Designing a nanobody against a TonB family protein

How does a binder grip a surface whose side chains are mostly polar or charged? Such groups are comfortable in water, and a partner that covers them has to make up for the water they lose. That was the problem posed by a patch of strands and helix on our target, a TonB family protein from Microbulbifer.

The target sequence was: MKIKHFALALPLLAAAISVDAMPRLNGVKQQNVSQKYETDLTRHTLKNISYPRRAQEKGWEGEVLLKISINKKGEVQEIQVVKESNYSSLNREALRSVERANPYPAIPDELGTDTYFFTVPINFKMSG

The starting nanobody was: QVQLVESGGALVQPGGSLRLSCAASGFSVSYYTMRWYRQAPGKEREWVAGISVIGDKTSYEDSVEGRFTISRDDARNTVYLQMNSLKPEDTAVYYCTKRDWNEAARRWEDYWGQGTQVTVSS

In silico complex, binder last:
Amino acid sequence: MKIKHFALALPLLAAAISVDAMPRLNGVKQQNVSQKYETDLTRHTLKNISYPRRAQEKGWEGEVLLKISINKKGEVQEIQVVKESNYSSLNREALRSVERANPYPAIPDELGTDTYFFTVPINFKMSG
Amino acid sequence: QVQLVESGGALVQPGGSLRLSCAASGFSVSYYTMRWYRQAPGKEREWVAGISVIGDKTSYEDSVEGRFTISRDDARNTVYLQMNSLKPEDTAVYYCTKRDWNEAARRWEDYWGQGTQVTVSS
Repeated sequence: MKIKHFALALPLLAAAISVDAMPRLNGVKQQNVSQKYETDLTRHTLKNISYPRRAQEKGWEGEVLLKISINKKGEVQEIQVVKESNYSSLNREALRSVERANPYPAIPDELGTDTYFFTVPINFKMSG
Repeated sequence: QVQLVESGGALVQPGGSLRLSCAASGFSVSYYTMRWYRQAPGKEREWVAGISVIGDKTSYEDSVEGRFTISRDDARNTVYLQMNSLKPEDTAVYYCTKRDWNEAARRWEDYWGQGTQVTVSS
């Protein structure tokens, strides 16, 4: 009686596509692998944000979603405003935060990719 | 709806100047990296110039640097390419583009205008 060992070699899909940073909801964790790296990218972006003075004085609030891609060295390659707020000053500040943050921390070698895509939600809110 | 309309292409003598315009609608040029490409007869499209949303930094292909200037006018929602010291090698259809993230394909894709013809000939 011969027992066939069937080794099914599943192809490892080595996509250069990285896990996107989702908009944060209270208590929702970021997706799977690269959690620390995505936290670092988000923190790096947010520490460069200031509330535009006129928007603060006028009580303007809103959310801006940015889609960003970076190369291995962390240099921004592409950026898009995926969702605009109602106020141009908030949209421009979100983009300037990426300008001031560039370059980002380099892509860790462990991720095995030369390009990383992430989404940064930026909420301009005047709450105490 | 998104539209890009290039204009300003013409027949011009070597050494001459032209200013190309790319009028956009359906989005704000100030929120995107905007680029010019050109396509000479029988050749692939090649990148010419870009203006980044990040710091309004400009960049140029080597053969046009110093001769061409990309700029944007937020009030008119228009991107320009000022072309000086034109050479016969600059003869091409010129296109402006904006790049969009395609979530389904997980890649950046270009949206193209119809182009404007520039011919440099004596």

All structures here came from modelling, and the effects on binding were predicted from those structures rather than measured. Residues are numbered sequentially along each chain, without an antibody scheme. Each step made its swaps in the current lead, the best nanobody up to that point.

Step one was I54H, in CDR2. Next to the starting design, this variant was predicted to bind about equally well. The isoleucine had rested against the target's Glu99. In a shifted pose, histidine also reached Arg92, Leu95 and Arg96, and hydrogen-bonded to Glu99 and the Arg92 backbone. Perhaps the cost of burying a polar ring cancelled those gains. The lead was unchanged.

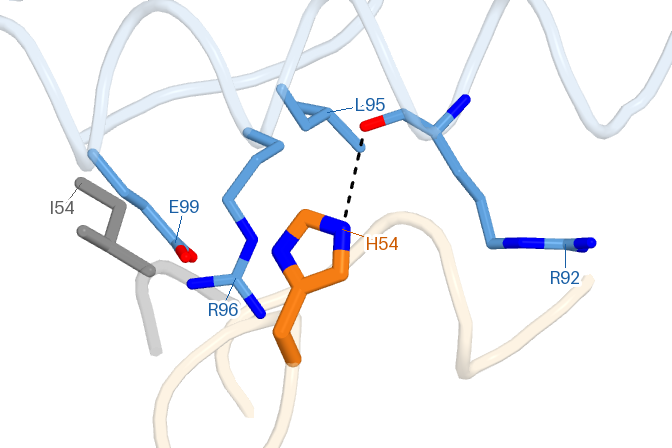
I54H, with the old binder laid onto the new pose, the old side chain gray, the new one orange, and target residues Arg92, Leu95, Arg96 and Glu99 blue. Throughout, dashed lines are the polar contacts of just the one model drawn; some don't hold up in repeat predictions, and the text doesn't count them.

Step two was W108T, in CDR3. Once it was in the sequence, predicted affinity was far lower. The tryptophan had covered the target's Lys67, Ser69, Glu78, Ile79, Gln80 and Phe117, with a hydrogen bond to Ser69. With threonine, probably too small to span these strands, no reliable binding arrangement emerged. Tryptophan stayed.

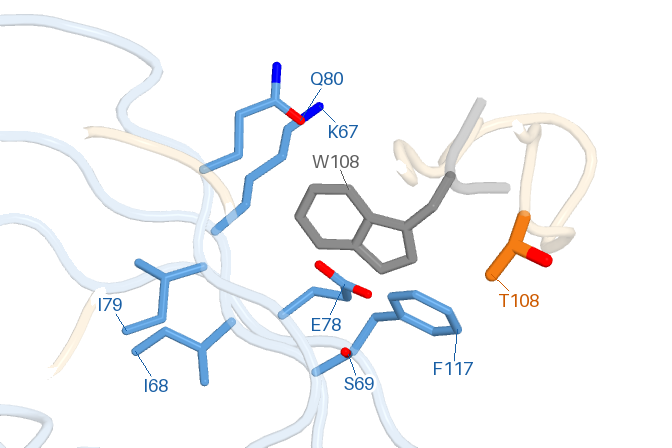
W108T beside target residues Lys67, Ser69, Glu78, Ile79, Gln80 and Phe117.

Next came W101Q, also in CDR3. Its computed effect on binding was a large reduction. This tryptophan had lain against the target's Lys67 and Phe117, with a backbone hydrogen bond to Gln80. The glutamine variant could not be placed with confidence and was dropped, which suggested that the ring helped seat the loop.

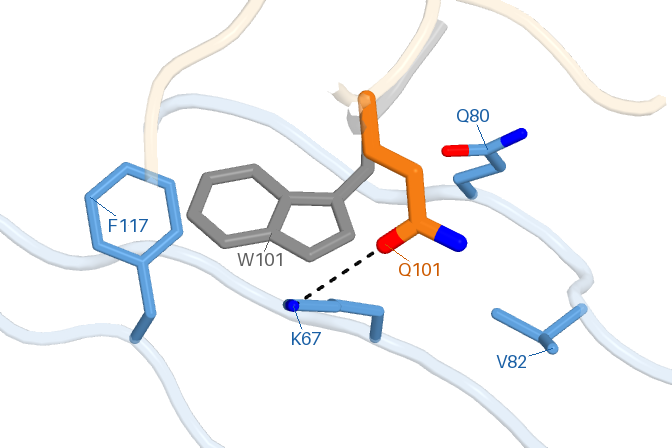
W101Q with target residues Lys67, Gln80, Val82 and Phe117.

R106L, further along CDR3, was roughly neutral for predicted binding. Arginine had only grazed the target's Ile17, Asp20 and Phe117. Leucine met the target's His5 instead, while the binder's Val53 picked up the target's Ile79. The new contacts brought no clear advantage, so arginine remained.

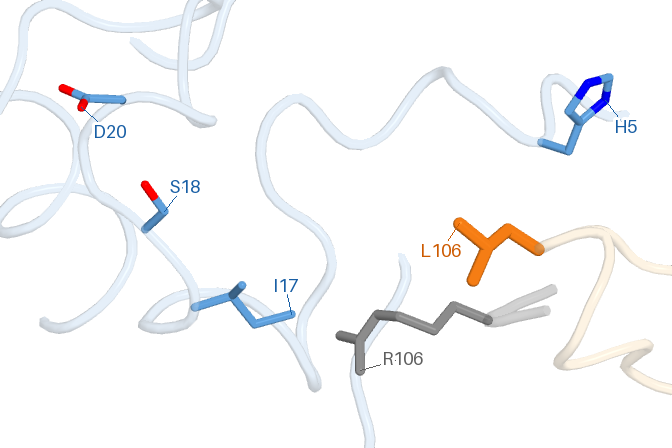
R106L near target residues His5, Ile17, Ser18 and Asp20.

Step five was W101S. Next to the current lead, the variant was predicted to bind worse. Serine had no ring to lay against the target's Lys67 and Phe117, and its complex was too uncertain for new contacts to be read. The starting design still led.

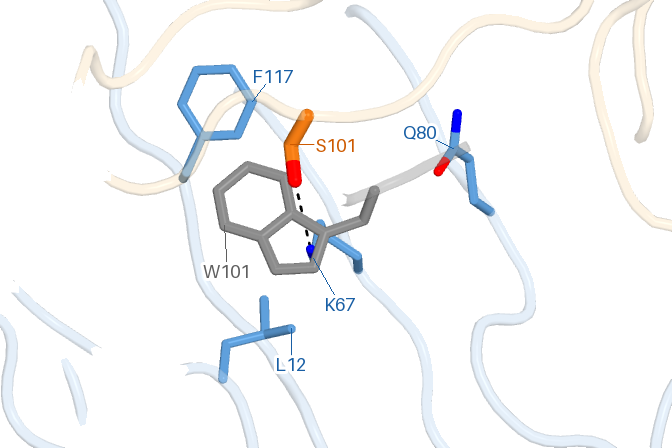
W101S with target residues Leu12, Lys67, Gln80 and Phe117.

Step six combined I54L and W101F. With both in place, predicted affinity was higher. Leucine kept the contact with the target's Glu99 and added Arg96. Phenylalanine preserved tryptophan's packing against the target's Lys67 and Phe117, along with the backbone bond to Gln80. Elsewhere, the binder's Val53 and Asp100 met the target's Ile79 and Gln80 respectively, while its Tyr31 left the target's Glu84. Both swaps went forward, and neither could be credited alone.

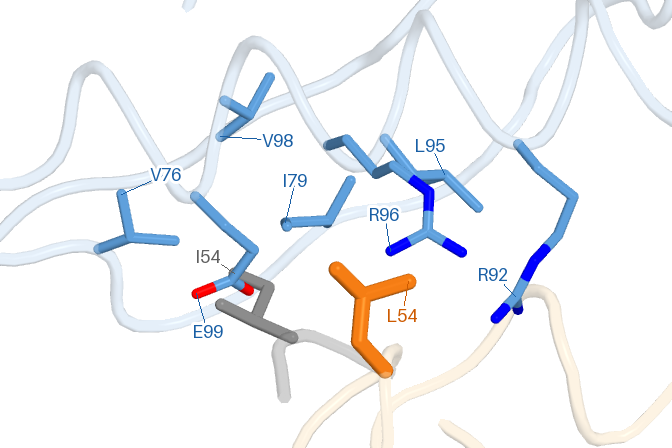
I54L among target residues including Ile79, Arg92, Leu95, Arg96 and Glu99.

Step seven was D100F, in CDR3. Judged against the current lead, its modelled effect on binding was an improvement. Aspartate had packed against the target's Gln80 and hydrogen-bonded to it, whereas phenylalanine merely brushed it. The binder's Tyr31 regained the target's Glu84 and its Leu54 reached the target's Leu95, although its Trp108 lost the target's Phe117 and its Arg72 neared the target's like-charged Arg92. The local contacts did not explain the gain, though shedding a partly buried charge may have helped. The swap was kept.

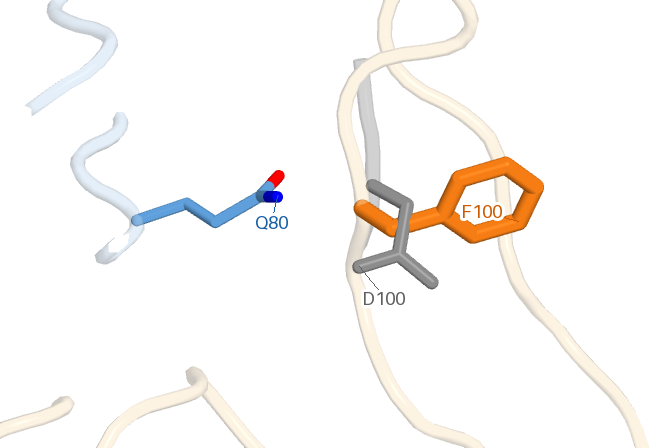
D100F beside the target's Gln80.

Y32F, in CDR1, was a predicted gain for binding. Either ring leaned on the target's Gln80, so the hydroxyl seemed dispensable and may have been costly to cover. The binder's Arg72 also no longer sat close to the target's Arg92. This variant became the lead.

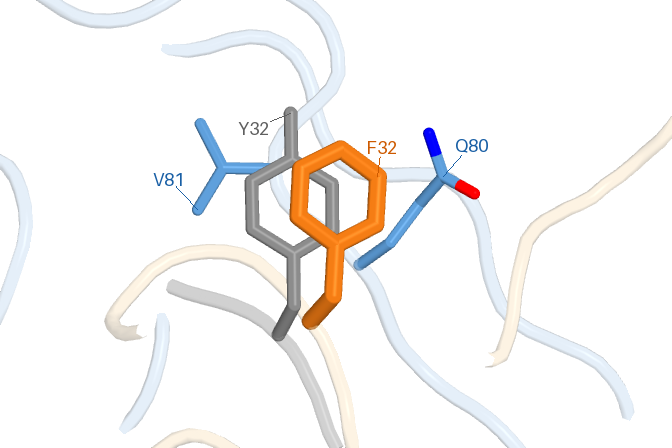
Y32F with target residues Gln80 and Val81.

Step nine was S28T, also in CDR1. The variant was expected to bind about as well as the current lead. Neither serine nor threonine touched the target consistently, leaving the extra methyl group little to do. Serine stayed.

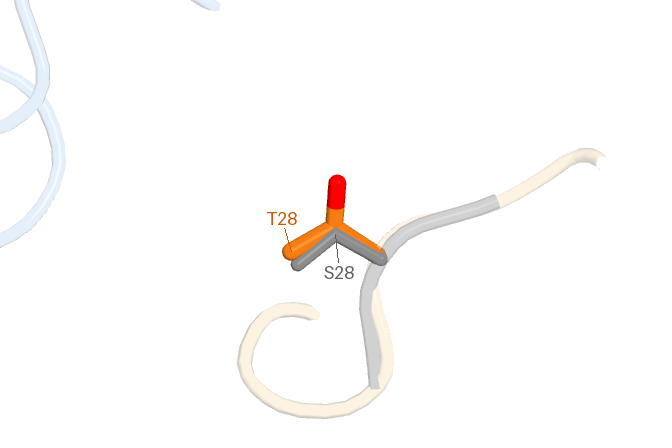
S28T, with the old binder laid onto the new pose and no target residue near enough to draw.

Step ten put T58K into CDR2, and predicted affinity was essentially unchanged. Lysine, like threonine, found no lasting partner on the target, and the binder's Arg72 again approached the target's Arg92. The swap was set aside.

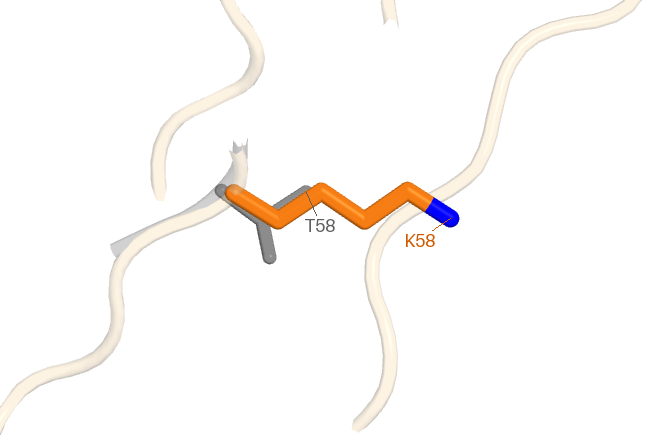
T58K, with no target residue close enough to be shown.

Step eleven was L54T. Its computed effect on binding was a large reduction. Leucine had lain across the target's Leu95, Arg96 and Glu99. Threonine held the latter two and hydrogen-bonded to Glu99, but lost Leu95. Since polar histidine had been tolerated earlier, threonine's small size seemed a likelier cause than polarity alone. Leucine was retained.

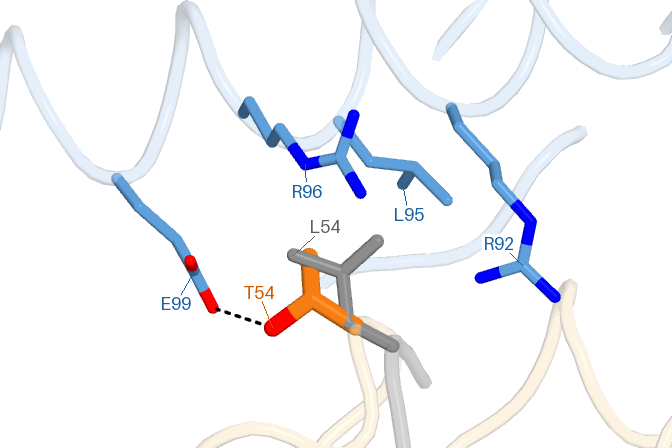
L54T facing target residues Arg92, Leu95, Arg96 and Glu99.

D56G, in CDR2, came out about neutral for modelled binding. Aspartate had sat near the target's similarly negative Glu99, and glycine made no steady contact. The binder's Tyr31 gained the target's Leu95, its Thr33 hydrogen-bonded to the target's Glu78, and its Leu54 traded the target's Glu99 for Arg92. Added flexibility may have offset any relief from repulsion. The lead stood.

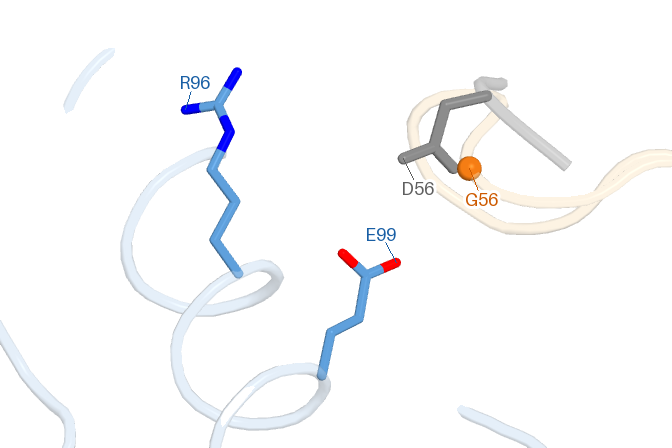
D56G near target residues Arg96 and Glu99.

Step thirteen was F101I. Compared with the current lead, this variant was predicted to bind far worse. Isoleucine still touched the target's Lys67 and Phe117, but the backbone bond to Gln80 disappeared. The binder's Tyr31 lost its backbone bond with the target's Val81, and its Trp108 lost the target's Lys67 and Ile79, though its Leu54 gained the target's Arg92. Apparently a branched hydrocarbon could not support its neighbours as a flat ring did. Phenylalanine stayed.

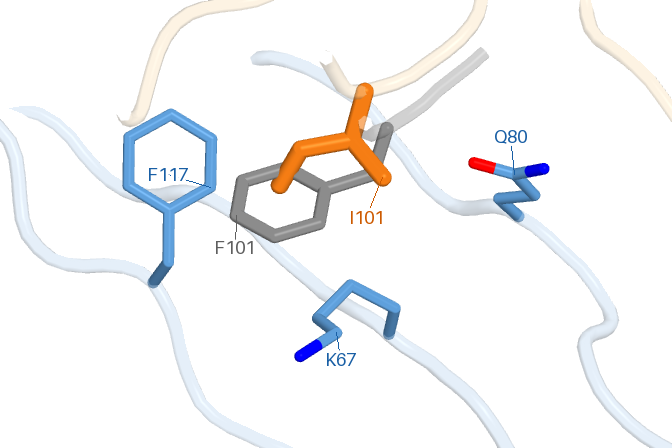
F101I with target residues Lys67, Gln80 and Phe117.

Step fourteen was Y31F, in CDR1. Once it was in the sequence, expected affinity was higher. Both residues paired backbone to backbone with the target's Val81 and packed against Val81 and Glu84. The binder's Leu54 now also reached the target's Arg92. That contact, or a ring more easily withdrawn from water, might explain the gain. The swap joined the lead.

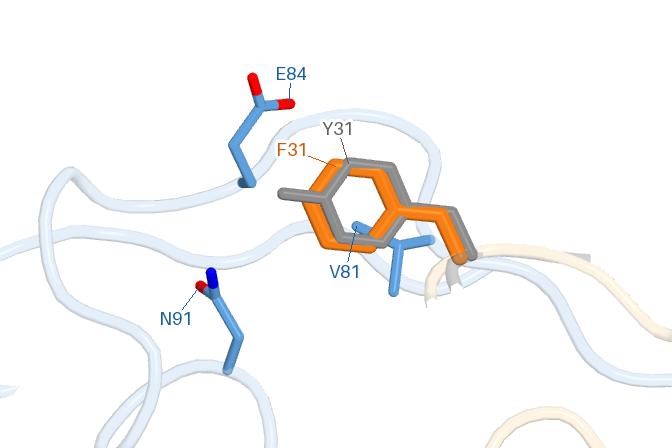
Y31F beside target residues Val81, Glu84 and Asn91.

Step fifteen paired F31Y with W108F. Their joint effect on predicted binding was a reduction. Position 31 kept its contacts. At 108, phenylalanine gained the target's Phe117 but gave up Ile79 and the hydrogen bond to Ser69. The binder's Arg99 and Arg106 also lost packing against the target's Glu78 and Phe117 respectively. Because F31Y undid a favorable swap, the loss could not be pinned on W108F. Neither was kept.

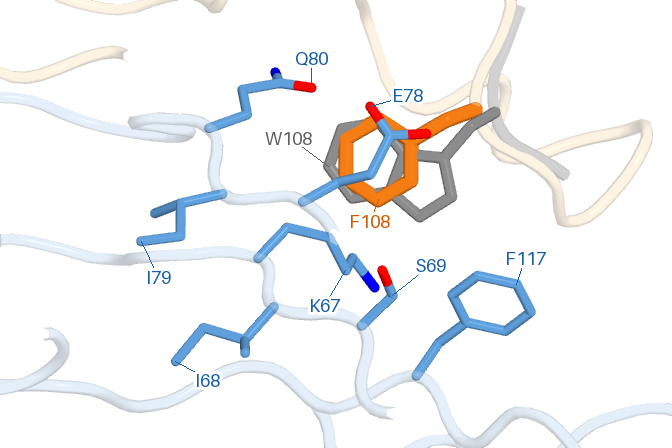
W108F among target residues Lys67, Ser69, Glu78, Ile79, Gln80 and Phe117.

F101D was a large predicted loss for binding. It replaced the ring lying against the target's Lys67 and Phe117 with a short, charged group, and no dependable pose resulted. Any attraction to the lysine was apparently a poor substitute for aromatic packing. The lead held.

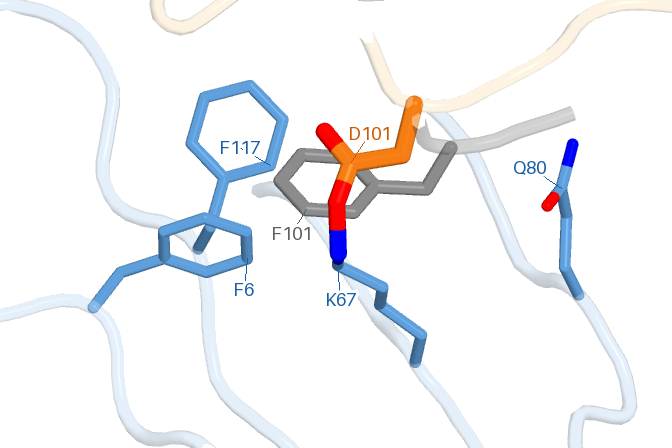
F101D with target residues Phe6, Lys67, Gln80 and Phe117.

Step seventeen was E103Y, in CDR3. Beside the current lead, the variant was computed to bind far worse. Glutamate had formed a salt bridge with the target's Lys67, which neutral tyrosine could not supply. That loss plausibly mattered, though the variant's placement was too uncertain to inspect. Glutamate remained.

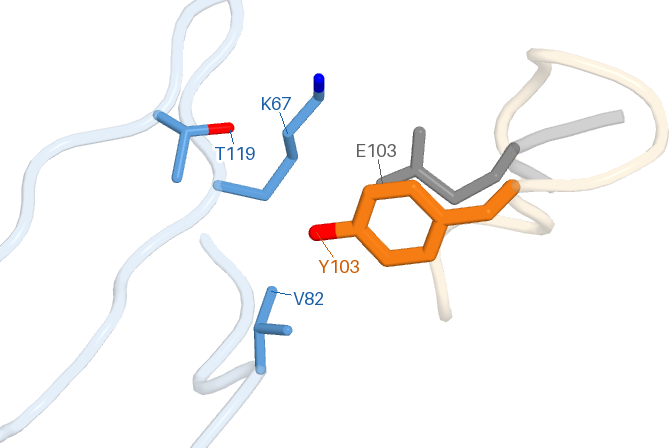
E103Y near target residues Lys67, Val82 and Thr119.

Step eighteen was F100Y. With it in the sequence, predicted affinity was about the same. Both rings only skimmed the target's Gln80, so the hydroxyl probably had little to gain or disturb. Phenylalanine was retained.

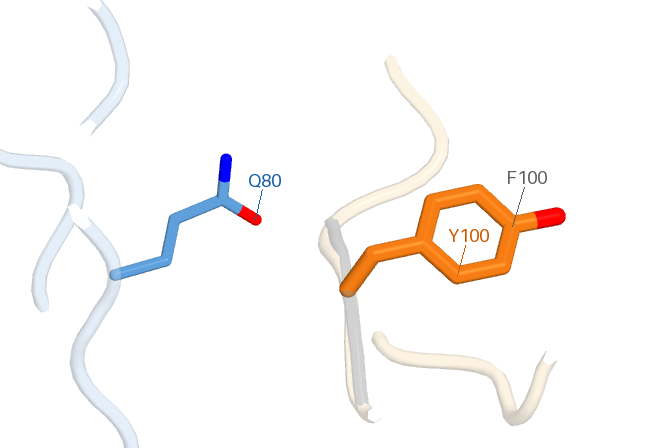
F100Y beside the target's Gln80.

The best design overall therefore carried Y31F, Y32F, I54L, D100F and W101F. It was predicted to bind far better than the start, and its interface was modelled with confidence.

Its sequence was: QVQLVESGGALVQPGGSLRLSCAASGFSVSFFTMRWYRQAPGKEREWVAGISVLGDKTSYEDSVEGRFTISRDDARNTVYLQMNSLKPEDTAVYYCTKRFFNEAARRWEDYWGQGTQVTVSS

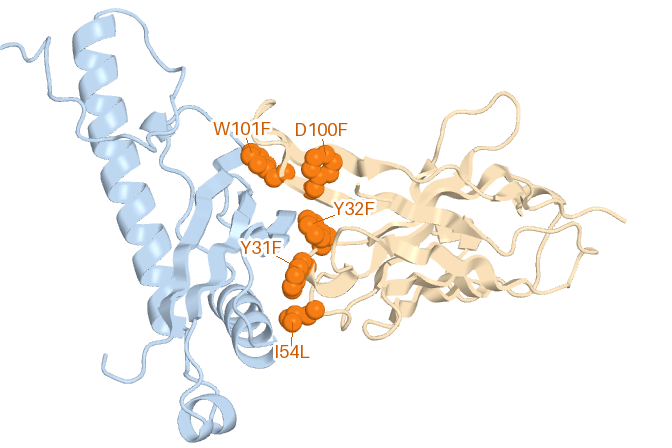
The whole final complex, with the target pale blue, the binder pale orange, and the side chains changed by Y31F, Y32F, I54L, D100F and W101F as orange spheres.

So what did this target want from a binder? Polar as the site was, the predictions favored aromatic rings laid over its strands. In the binder's CDR3, that meant a flat ring at 101, against the target's Lys67 and Phe117, and tryptophan at 108, spanning the strands and bonding to the target's Ser69. Phenylalanine was preferred to tyrosine at binder positions 31 and 32, while either ring served at 100. Against the target's helix, position 54 seemed to need a side chain with some reach, such as leucine.

Around that packing, the favored design matched charges: binder Glu103 with target Lys67, binder Arg35 and Arg99 with target Glu78, and binder Lys57 with target Glu99, although only the Glu103 pairing was probed. The predictions argued against losing that glutamate, against non-aromatic residues at 101, and against threonine at 54 or 108. They also gave no reason to trade away good packing for an extra hydrogen bond.